Designing a nanobody against an AsnC family regulator

The target is an AsnC family transcriptional regulator from Acidianus, or possibly one domain of it. The binding site covers a partly hydrophobic set of strands, neighbouring loops and helices, and the C-terminal tail.

Target sequence: MNLNESSGKPVSAIVLVNTDAGGEEEVYNRLREMKEVSQVFIVYGVYDVVAVVEASDMETLRNFISSSIRKIPKVRSTLTMIIMESKLQEKA

Starting nanobody sequence: QVQLVESGGGLVQAGGSLRLSCAASGFTSTILIMHWYRQAPGKEREWVAAITIGKGRTHYADSVKGRFTISRDNAKNTVYLQMNSLKPEDTAVYYCNVIALDPDLSVLQYWGQGTQVTVSA

Predicted structure:
């Protein structure tokens, strides 16, 4: 039984954020202060801000995204990519 | 190109210590998380420890908590695994693993070639 192999391993997601025009820096600053957010970037492209989020389990992660990130002023939409590390394409 | 180079493995008696290093170079993508995994002969690869880039939070498998410490040196782009109070059960090939975000928003993982750790009774 391998249930405890990943006990303590965090779950992570990439949250792609579109903001209102000119809202990128405000959203970036709000995200970088949240403990669940390990990294945040302003980007150029289809999305405006990318946040890397971690939590102790999937339910906690989903609740944080829905109740905290989506309610930030000037956030227009979000797309969440759950990182399934066992399914990632390997390089090297 | 991208390279992950593990070092610091070897033969040690039970109760001893080793410090593994993983030097990451050649990344054009943003590193998100660095892991240590290990694989003993005939067993599945198992997760050992993680450090998230940015805030530097650390996480450990139950089997190594209190004995192993993951850390990093941003100046050298290197991650370490300090292994204390080693047991024969820790015998394995230890692999460095990096999760990275490419500019096109693909999430990819990279593996080093591994370093052997052997703990004798």
């Amino acid at each position: 039984m391998n249930l405890n192999e990943s006990s303590g391993k965090p779950v992570s997601a990439i949250v792609l954020v579109n903001t209102d025009a000119g809202g990128e820096e405000e959203v970036y600053n709000r995200l970088r202060e949240m403990k669940e957010v390990s990294q945040v970037f302003i980007v150029y492209g289809v999305y405006d801000v990318v946040a890397v989020v971690e939590a102790s389990d999937m339910e906690t992660l989903r609740n944080f995204i829905s109740s905290s990130i989506r309610k930030i002023p000037k956030v227009r939409s979000t797309l969440t990519m759950i990182i399934m590390e066992s399914k990632l394409q390997e390089k090297a | 190109q991208v390279q992950l180079v593990e070092s610091g493995g070897g033969l040690v008696q039970a109760g001893g210590s080793l410090r593994l290093s993983c030097a990451a170079s050649g990344f054009t993508s943003t590193i998100l998380i660095m892991h240590w995994y290990r694989q003993a002969p005939g067993k599945e690869r198992e997760w050992v420890a993680a450090i998230t880039i940015g805030k530097g939070r650390t996480h450990y498998a139950d089997s190594v908590k209190g004995r192993f410490t993951i850390s990093r040196d941003n100046a050298k782009n290197t991650v370490y695994l300090q292994m204390n109070s080693l047991k024969p059960e820790d015998t394995a090939v230890y692999y460095c693993n990096v999760i990275a975000l490419d500019p096109d928003l693909s999430v990819l993982q990279y593996w080093g070639q591994g370093t052997q750790v052997t703990v004798s009774a």

All structures and outcomes here are computed, not measured. Each round changes the template, meaning the best design so far. Residues belong to the nanobody unless identified as the target's.

Round 1. H35 in CDR1 hydrogen-bonds to target E85, and the backbone of I53 in CDR2 to target Q39. Are H35N and I53N likely to hurt the interaction? Result: No, predicted binding stays about the same, and the template stands. N35 keeps the bond to target E85, which may explain the tolerance, while N53 only grazes the surface.

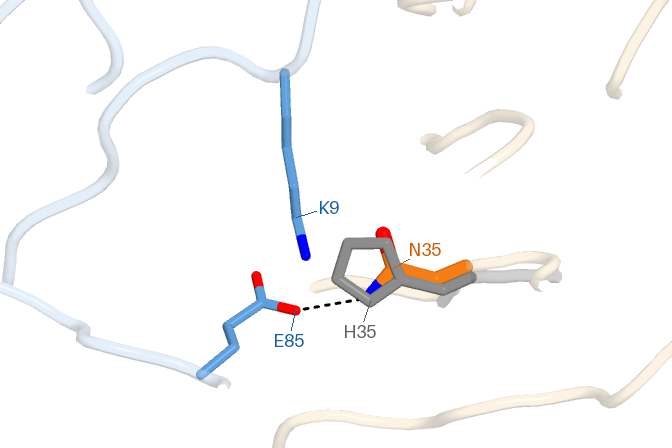
H35N beside target K9 and E85, with the old side chain gray, the new one orange and target residues blue. The close-ups each come from a single predicted structure, whose polar contacts are dashed; the description keeps to bonds found in a majority of the models.

Round 2. L32 in CDR1 rests on target V52, in a strand. Is L32I favourable or unfavourable for binding? Result: Favourable in the prediction, so it enters the template. I32 touches the same valine. Its branching may fit this hydrophobic spot better, though the contacts offer no clear explanation.

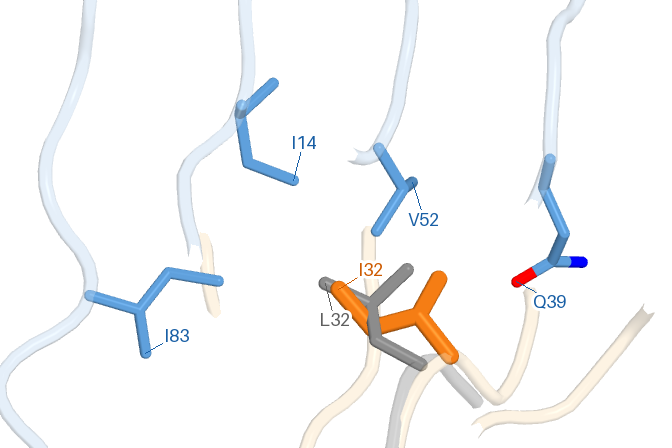
L32I with target I14, Q39, V52 and I83.

Round 3. G54 in CDR2 grazes target S38 and Q39, and Q109 in CDR3 lies against target L88. How do G54E and Q109H affect recognition? Result: Modelled recognition is essentially the same, and neither is kept. The new glutamate meets target Q39 and H109 hydrogen-bonds to target S86, but R57 loses its salt bridge to target E54, perhaps cancelling the gains.

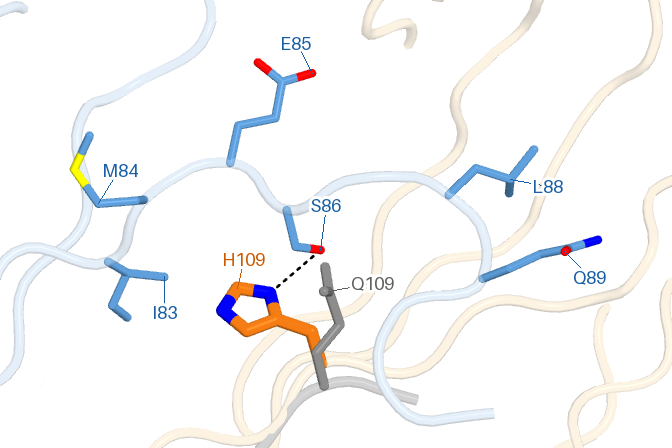
Q109H with target E85, S86, L88 and Q89.

Round 4. R57 in CDR2 forms that salt bridge and hydrogen-bonds to the backbone of target K35. How should R57N rank against the template? Result: Level in predicted binding, so the template stays. N57 hydrogen-bonds to target E54, suggesting that a neutral partner can replace a charged one.

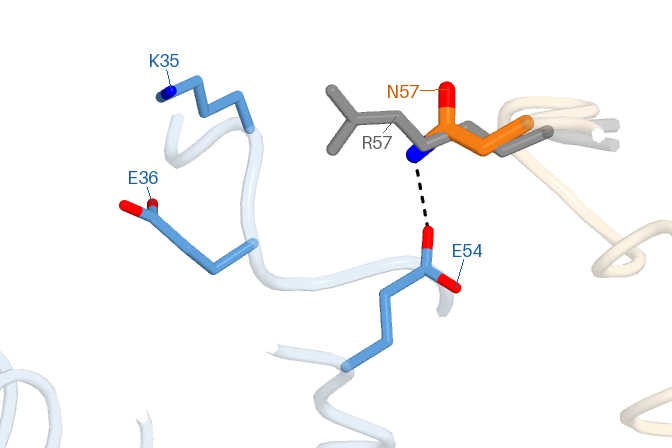
R57N with target K35, E36 and E54.

Round 5. In CDR2, T52 skims target S38 and E54, and I53 skims target S38 and Q39. True or false: with T52S and I53V, the nanobody binds less tightly. Result: False; it is predicted to bind more tightly, and both changes are kept. V53 settles against target Q39, and Q109 regains a backbone bond with target Q89. The smaller side chains may seat the loop better, though neither can be credited alone.

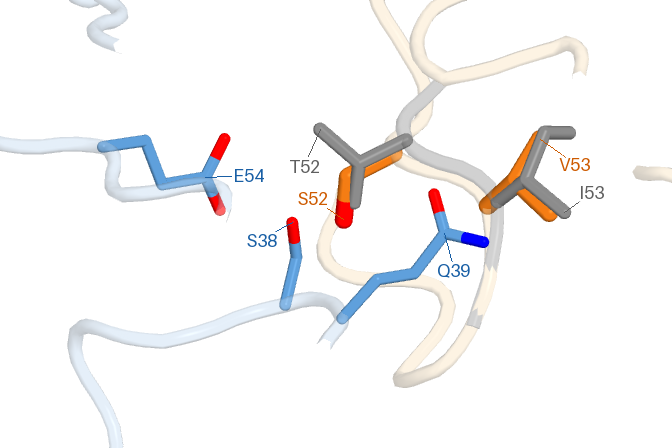
T52S and I53V with target S38, Q39 and E54.

Round 6. I99 in CDR3 contacts target E85 and L88. True or false: I99W makes a weaker binder. Result: False; computed binding barely shifts, and the template is unchanged. The larger ring also reaches target I83, but the H35 bond to target E85 and the R57 salt bridge disappear, possibly offsetting it.

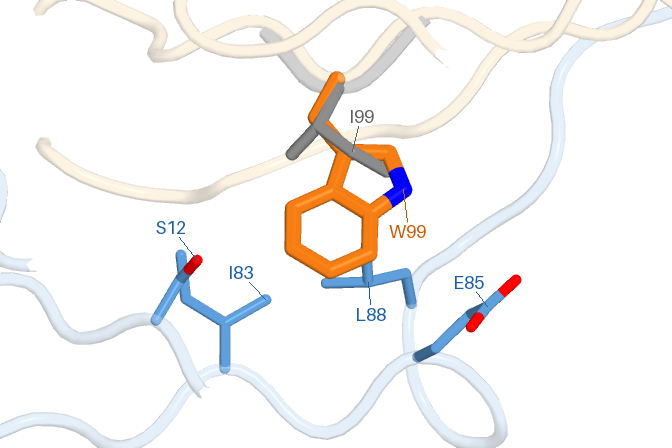
I99W with target S12, I83, E85 and L88.

Round 7. I31 in CDR1 only brushes target Q39. Is I31P likely to hurt the interaction? Result: No, it is expected to stay about the same, and I31 remains. Proline is equally peripheral, which probably explains the tolerance, although Y37 loses its hydrogen bond to target E85.

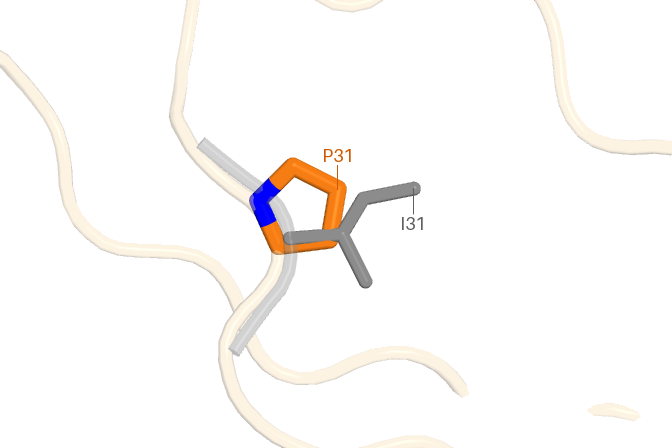
I31P, with no target residue near enough to be drawn.

Round 8. I32 rests on target V52, while S52 hardly reaches target S38 and E54. Are the reversions I32L and S52T favourable or unfavourable? Result: Unfavourable for predicted binding, so both are dropped. L32 still meets the valine and T52 leans on target E54, while Y37 loses its bond to target E85. Round 2 suggests that leucine accounts for at least part of the decline.

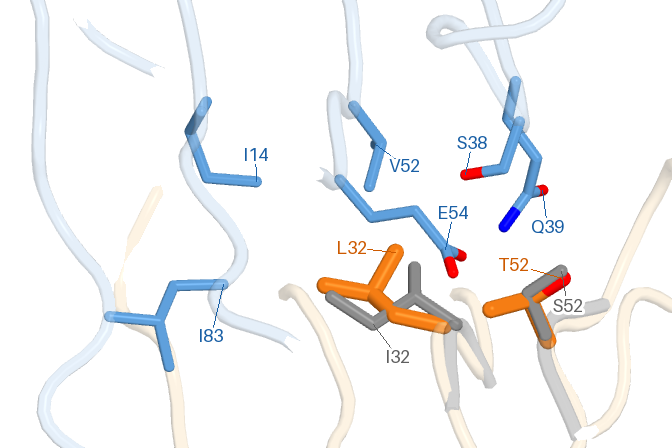
I32L and S52T with target I14, S38, V52 and E54.

Round 9. V107 in CDR3 sits against target I83 and L88. What does V107F do to recognition? Result: Modelled recognition suffers, and valine stays. The ring adds contacts with target I14 and M81, but Q109 loses contacts with target Q89 and E90, and Y37 its bond to target E85. The extra bulk may displace the target's tail.

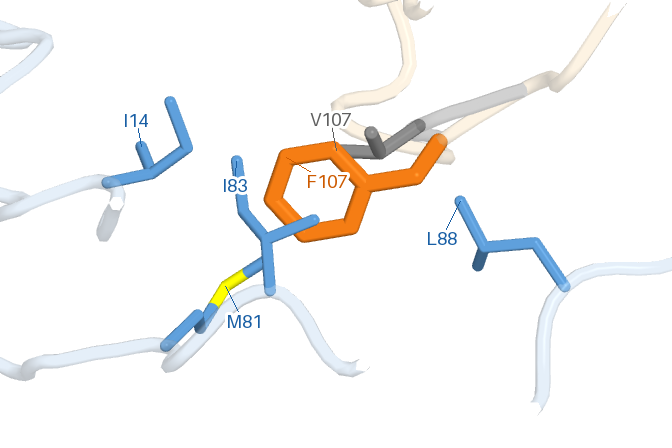
V107F with target I14, M81, I83 and L88.

Round 10. L108 and Y110 in CDR3 both touch target K91. Where does a variant with L108E and Y110R rank? Result: Level with the template in the prediction, and it is set aside. Neither new residue keeps a steady contact, even though glutamate could pair with lysine. These side chains may contribute little, or new contacts elsewhere may compensate.

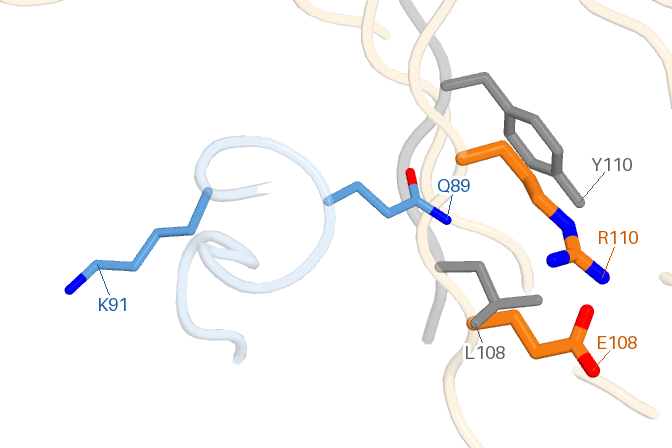
L108E and Y110R with target Q89 and K91.

Round 11. G54 lies just within reach of target S38 and Q39, and V107 contacts target I83 and L88. True or false: G54Y with V107I binds less tightly than the template. Result: True, predicted binding is far weaker, and both are discarded. Y54 presses on target S38 and Q39 and hydrogen-bonds to target R32, while I107 also reaches target I14. However, V53 loses its contact with target Q39 and R57 its salt bridge. The ring may unseat CDR2, but this round cannot separate the changes.

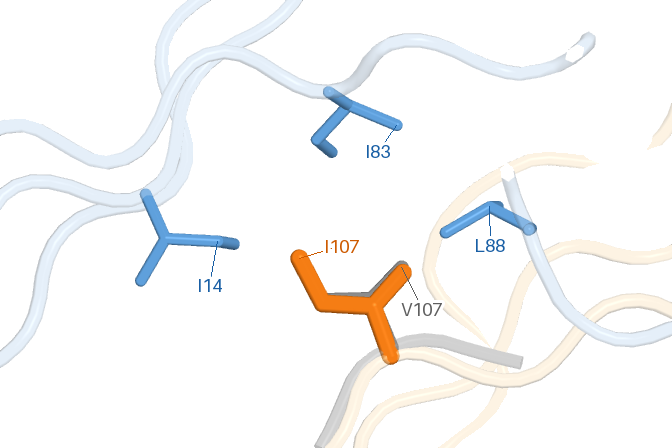
V107I with target I14, I83 and L88.

Round 12. R57 bonds to the target's K35 backbone and E54 side chain, and I99 touches target E85 and L88. True or false: combining R57N and I99W makes a weaker binder. Result: False, the pair is predicted to bind more strongly and joins the template. N57 hydrogen-bonds to both of arginine's partners, W99 adds target I83, and K55 gains a backbone bond with target S38. Each change looked neutral alone, so small benefits may be adding up.

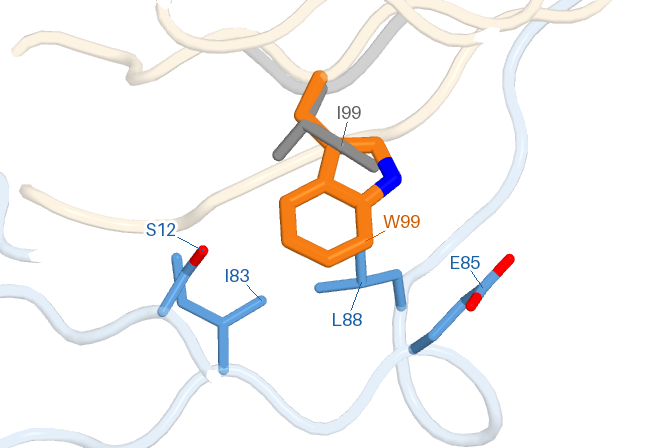
I99W with target S12, I83, E85 and L88.

Round 13. L105 in CDR3 touches target L16 and V50. Q109 hydrogen-bonds to the backbone of target E85 and L88 and runs along the tail. Are L105Y and Q109S likely to hurt the interaction? Result: No, they are predicted to help, and both are carried forward. Y105 keeps leucine's contacts and extends to target Y47 and M81. S109 gives up those hydrogen bonds but retains backbone pairing with target Q89 and K91. Broader hydrophobic coverage is a plausible cause, though neither change is tested alone.

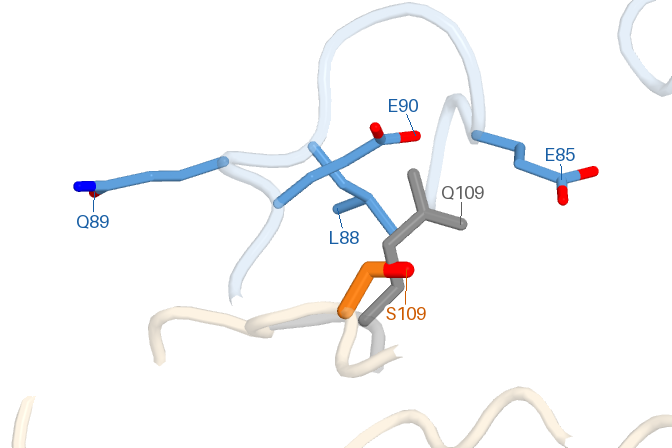
Q109S with target E85, L88, Q89 and E90.

Round 14. Besides its backbone pairing, S109 contacts target L88 and E90. Is S109T favourable or unfavourable? Result: Neither; it looks neutral in the model, and serine stays. Threonine makes the same contacts, as befits a position that probably works mainly through its backbone.

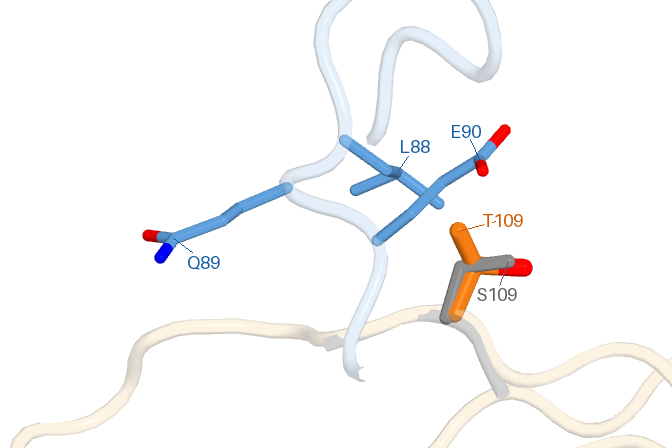
S109T with target L88, Q89 and E90.

Round 15. L108 now touches target Q89, and S109 lies along target L88 to K91. How do L108S and S109N affect recognition? Result: Predicted recognition is essentially unchanged, as is the template. S108 meets target K91 instead, and N109 preserves the backbone pairing, which again seems more important than the side chains.

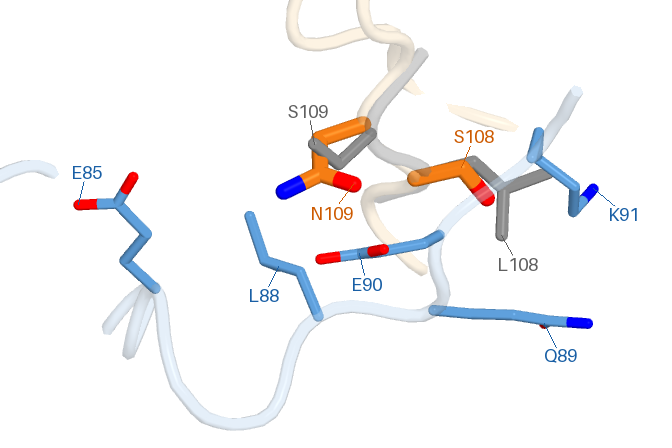
L108S and S109N with target L88, Q89, E90 and K91.

Round 16. T30 in CDR1 rests on target F41, while N97 in CDR3 has no lasting target contact. How should a variant with T30V and N97D rank? Result: Below the template in predicted binding, so neither is kept. V30 holds the same contact, but D97 puts a negative charge near target E85, and W111 loses its hydrogen bond to target E90. Repulsion is a likely cause, though valine may contribute.

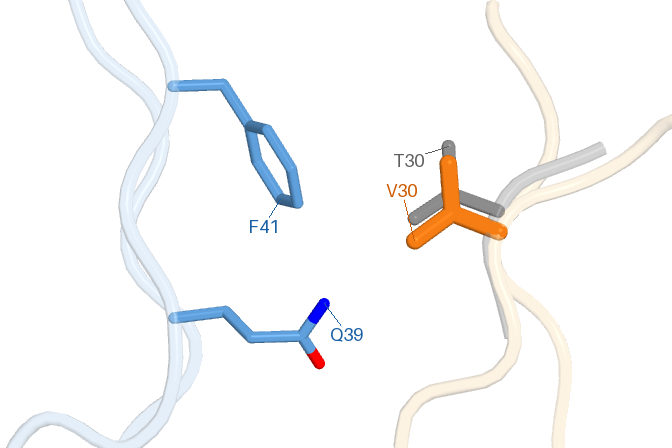
T30V with target Q39 and F41.

Round 17. G54 makes only glancing contact with target S38 and Q39. True or false: the G54F variant binds less tightly than the template. Result: True, by a large predicted margin, and glycine stays. F54 lies against target Q39, V53 loses that contact, and N57 loses its bond to target E54. Together with round 11, this suggests that an aromatic ring here pushes CDR2 out of place.

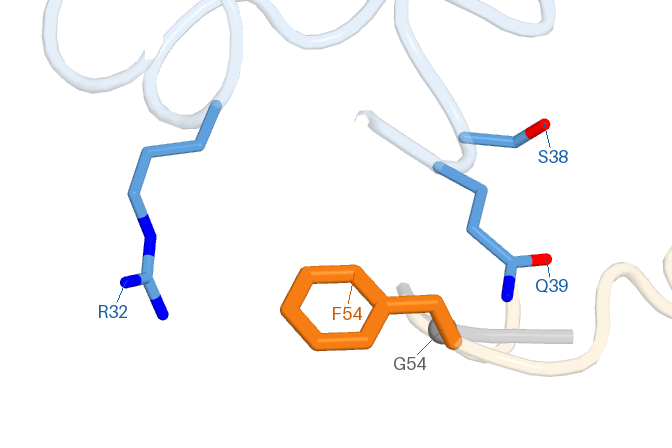
G54F with target R32, S38 and Q39.

The best design is the template from round 13, carrying L32I, T52S, I53V, R57N, I99W, L105Y and Q109S. It is predicted to bind far better than the starting nanobody, with a confidently modelled interface.

Final sequence: QVQLVESGGGLVQAGGSLRLSCAASGFTSTIIIMHWYRQAPGKEREWVAAISVGKGNTHYADSVKGRFTISRDNAKNTVYLQMNSLKPEDTAVYYCNVWALDPDYSVLSYWGQGTQVTVSA

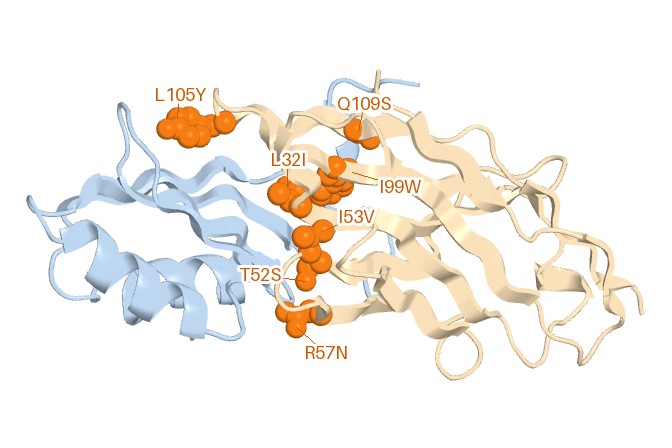
The final complex, with the target pale blue, the nanobody pale orange and side chains that differ from the start as orange spheres.

Against the target's hydrophobic surface, the predictions favour isoleucine at nanobody position 32, on target V52, and a compact valine at 107, on target I14, I83 and L88. Aromatic residues suit 99 and 105, although each helps only as part of a pair in these rounds.

In CDR2, they favour small residues at 52 to 54, with K55 bonding to the target's backbone and N57 and H59 to target E54. Along the target's tail, position 109 supplies backbone pairing and accepts several polar side chains, while 108 and 110 appear tolerant. Framework Y37 adds hydrogen bonds to target K9 and E85, and W111 to target E90.

The predictions argue most strongly against an aromatic ring at 54. They also disfavour phenylalanine at 107 and, less certainly, a negative charge at 97. Added bulk seems to pay only where neighbouring residues can keep their hold on the target.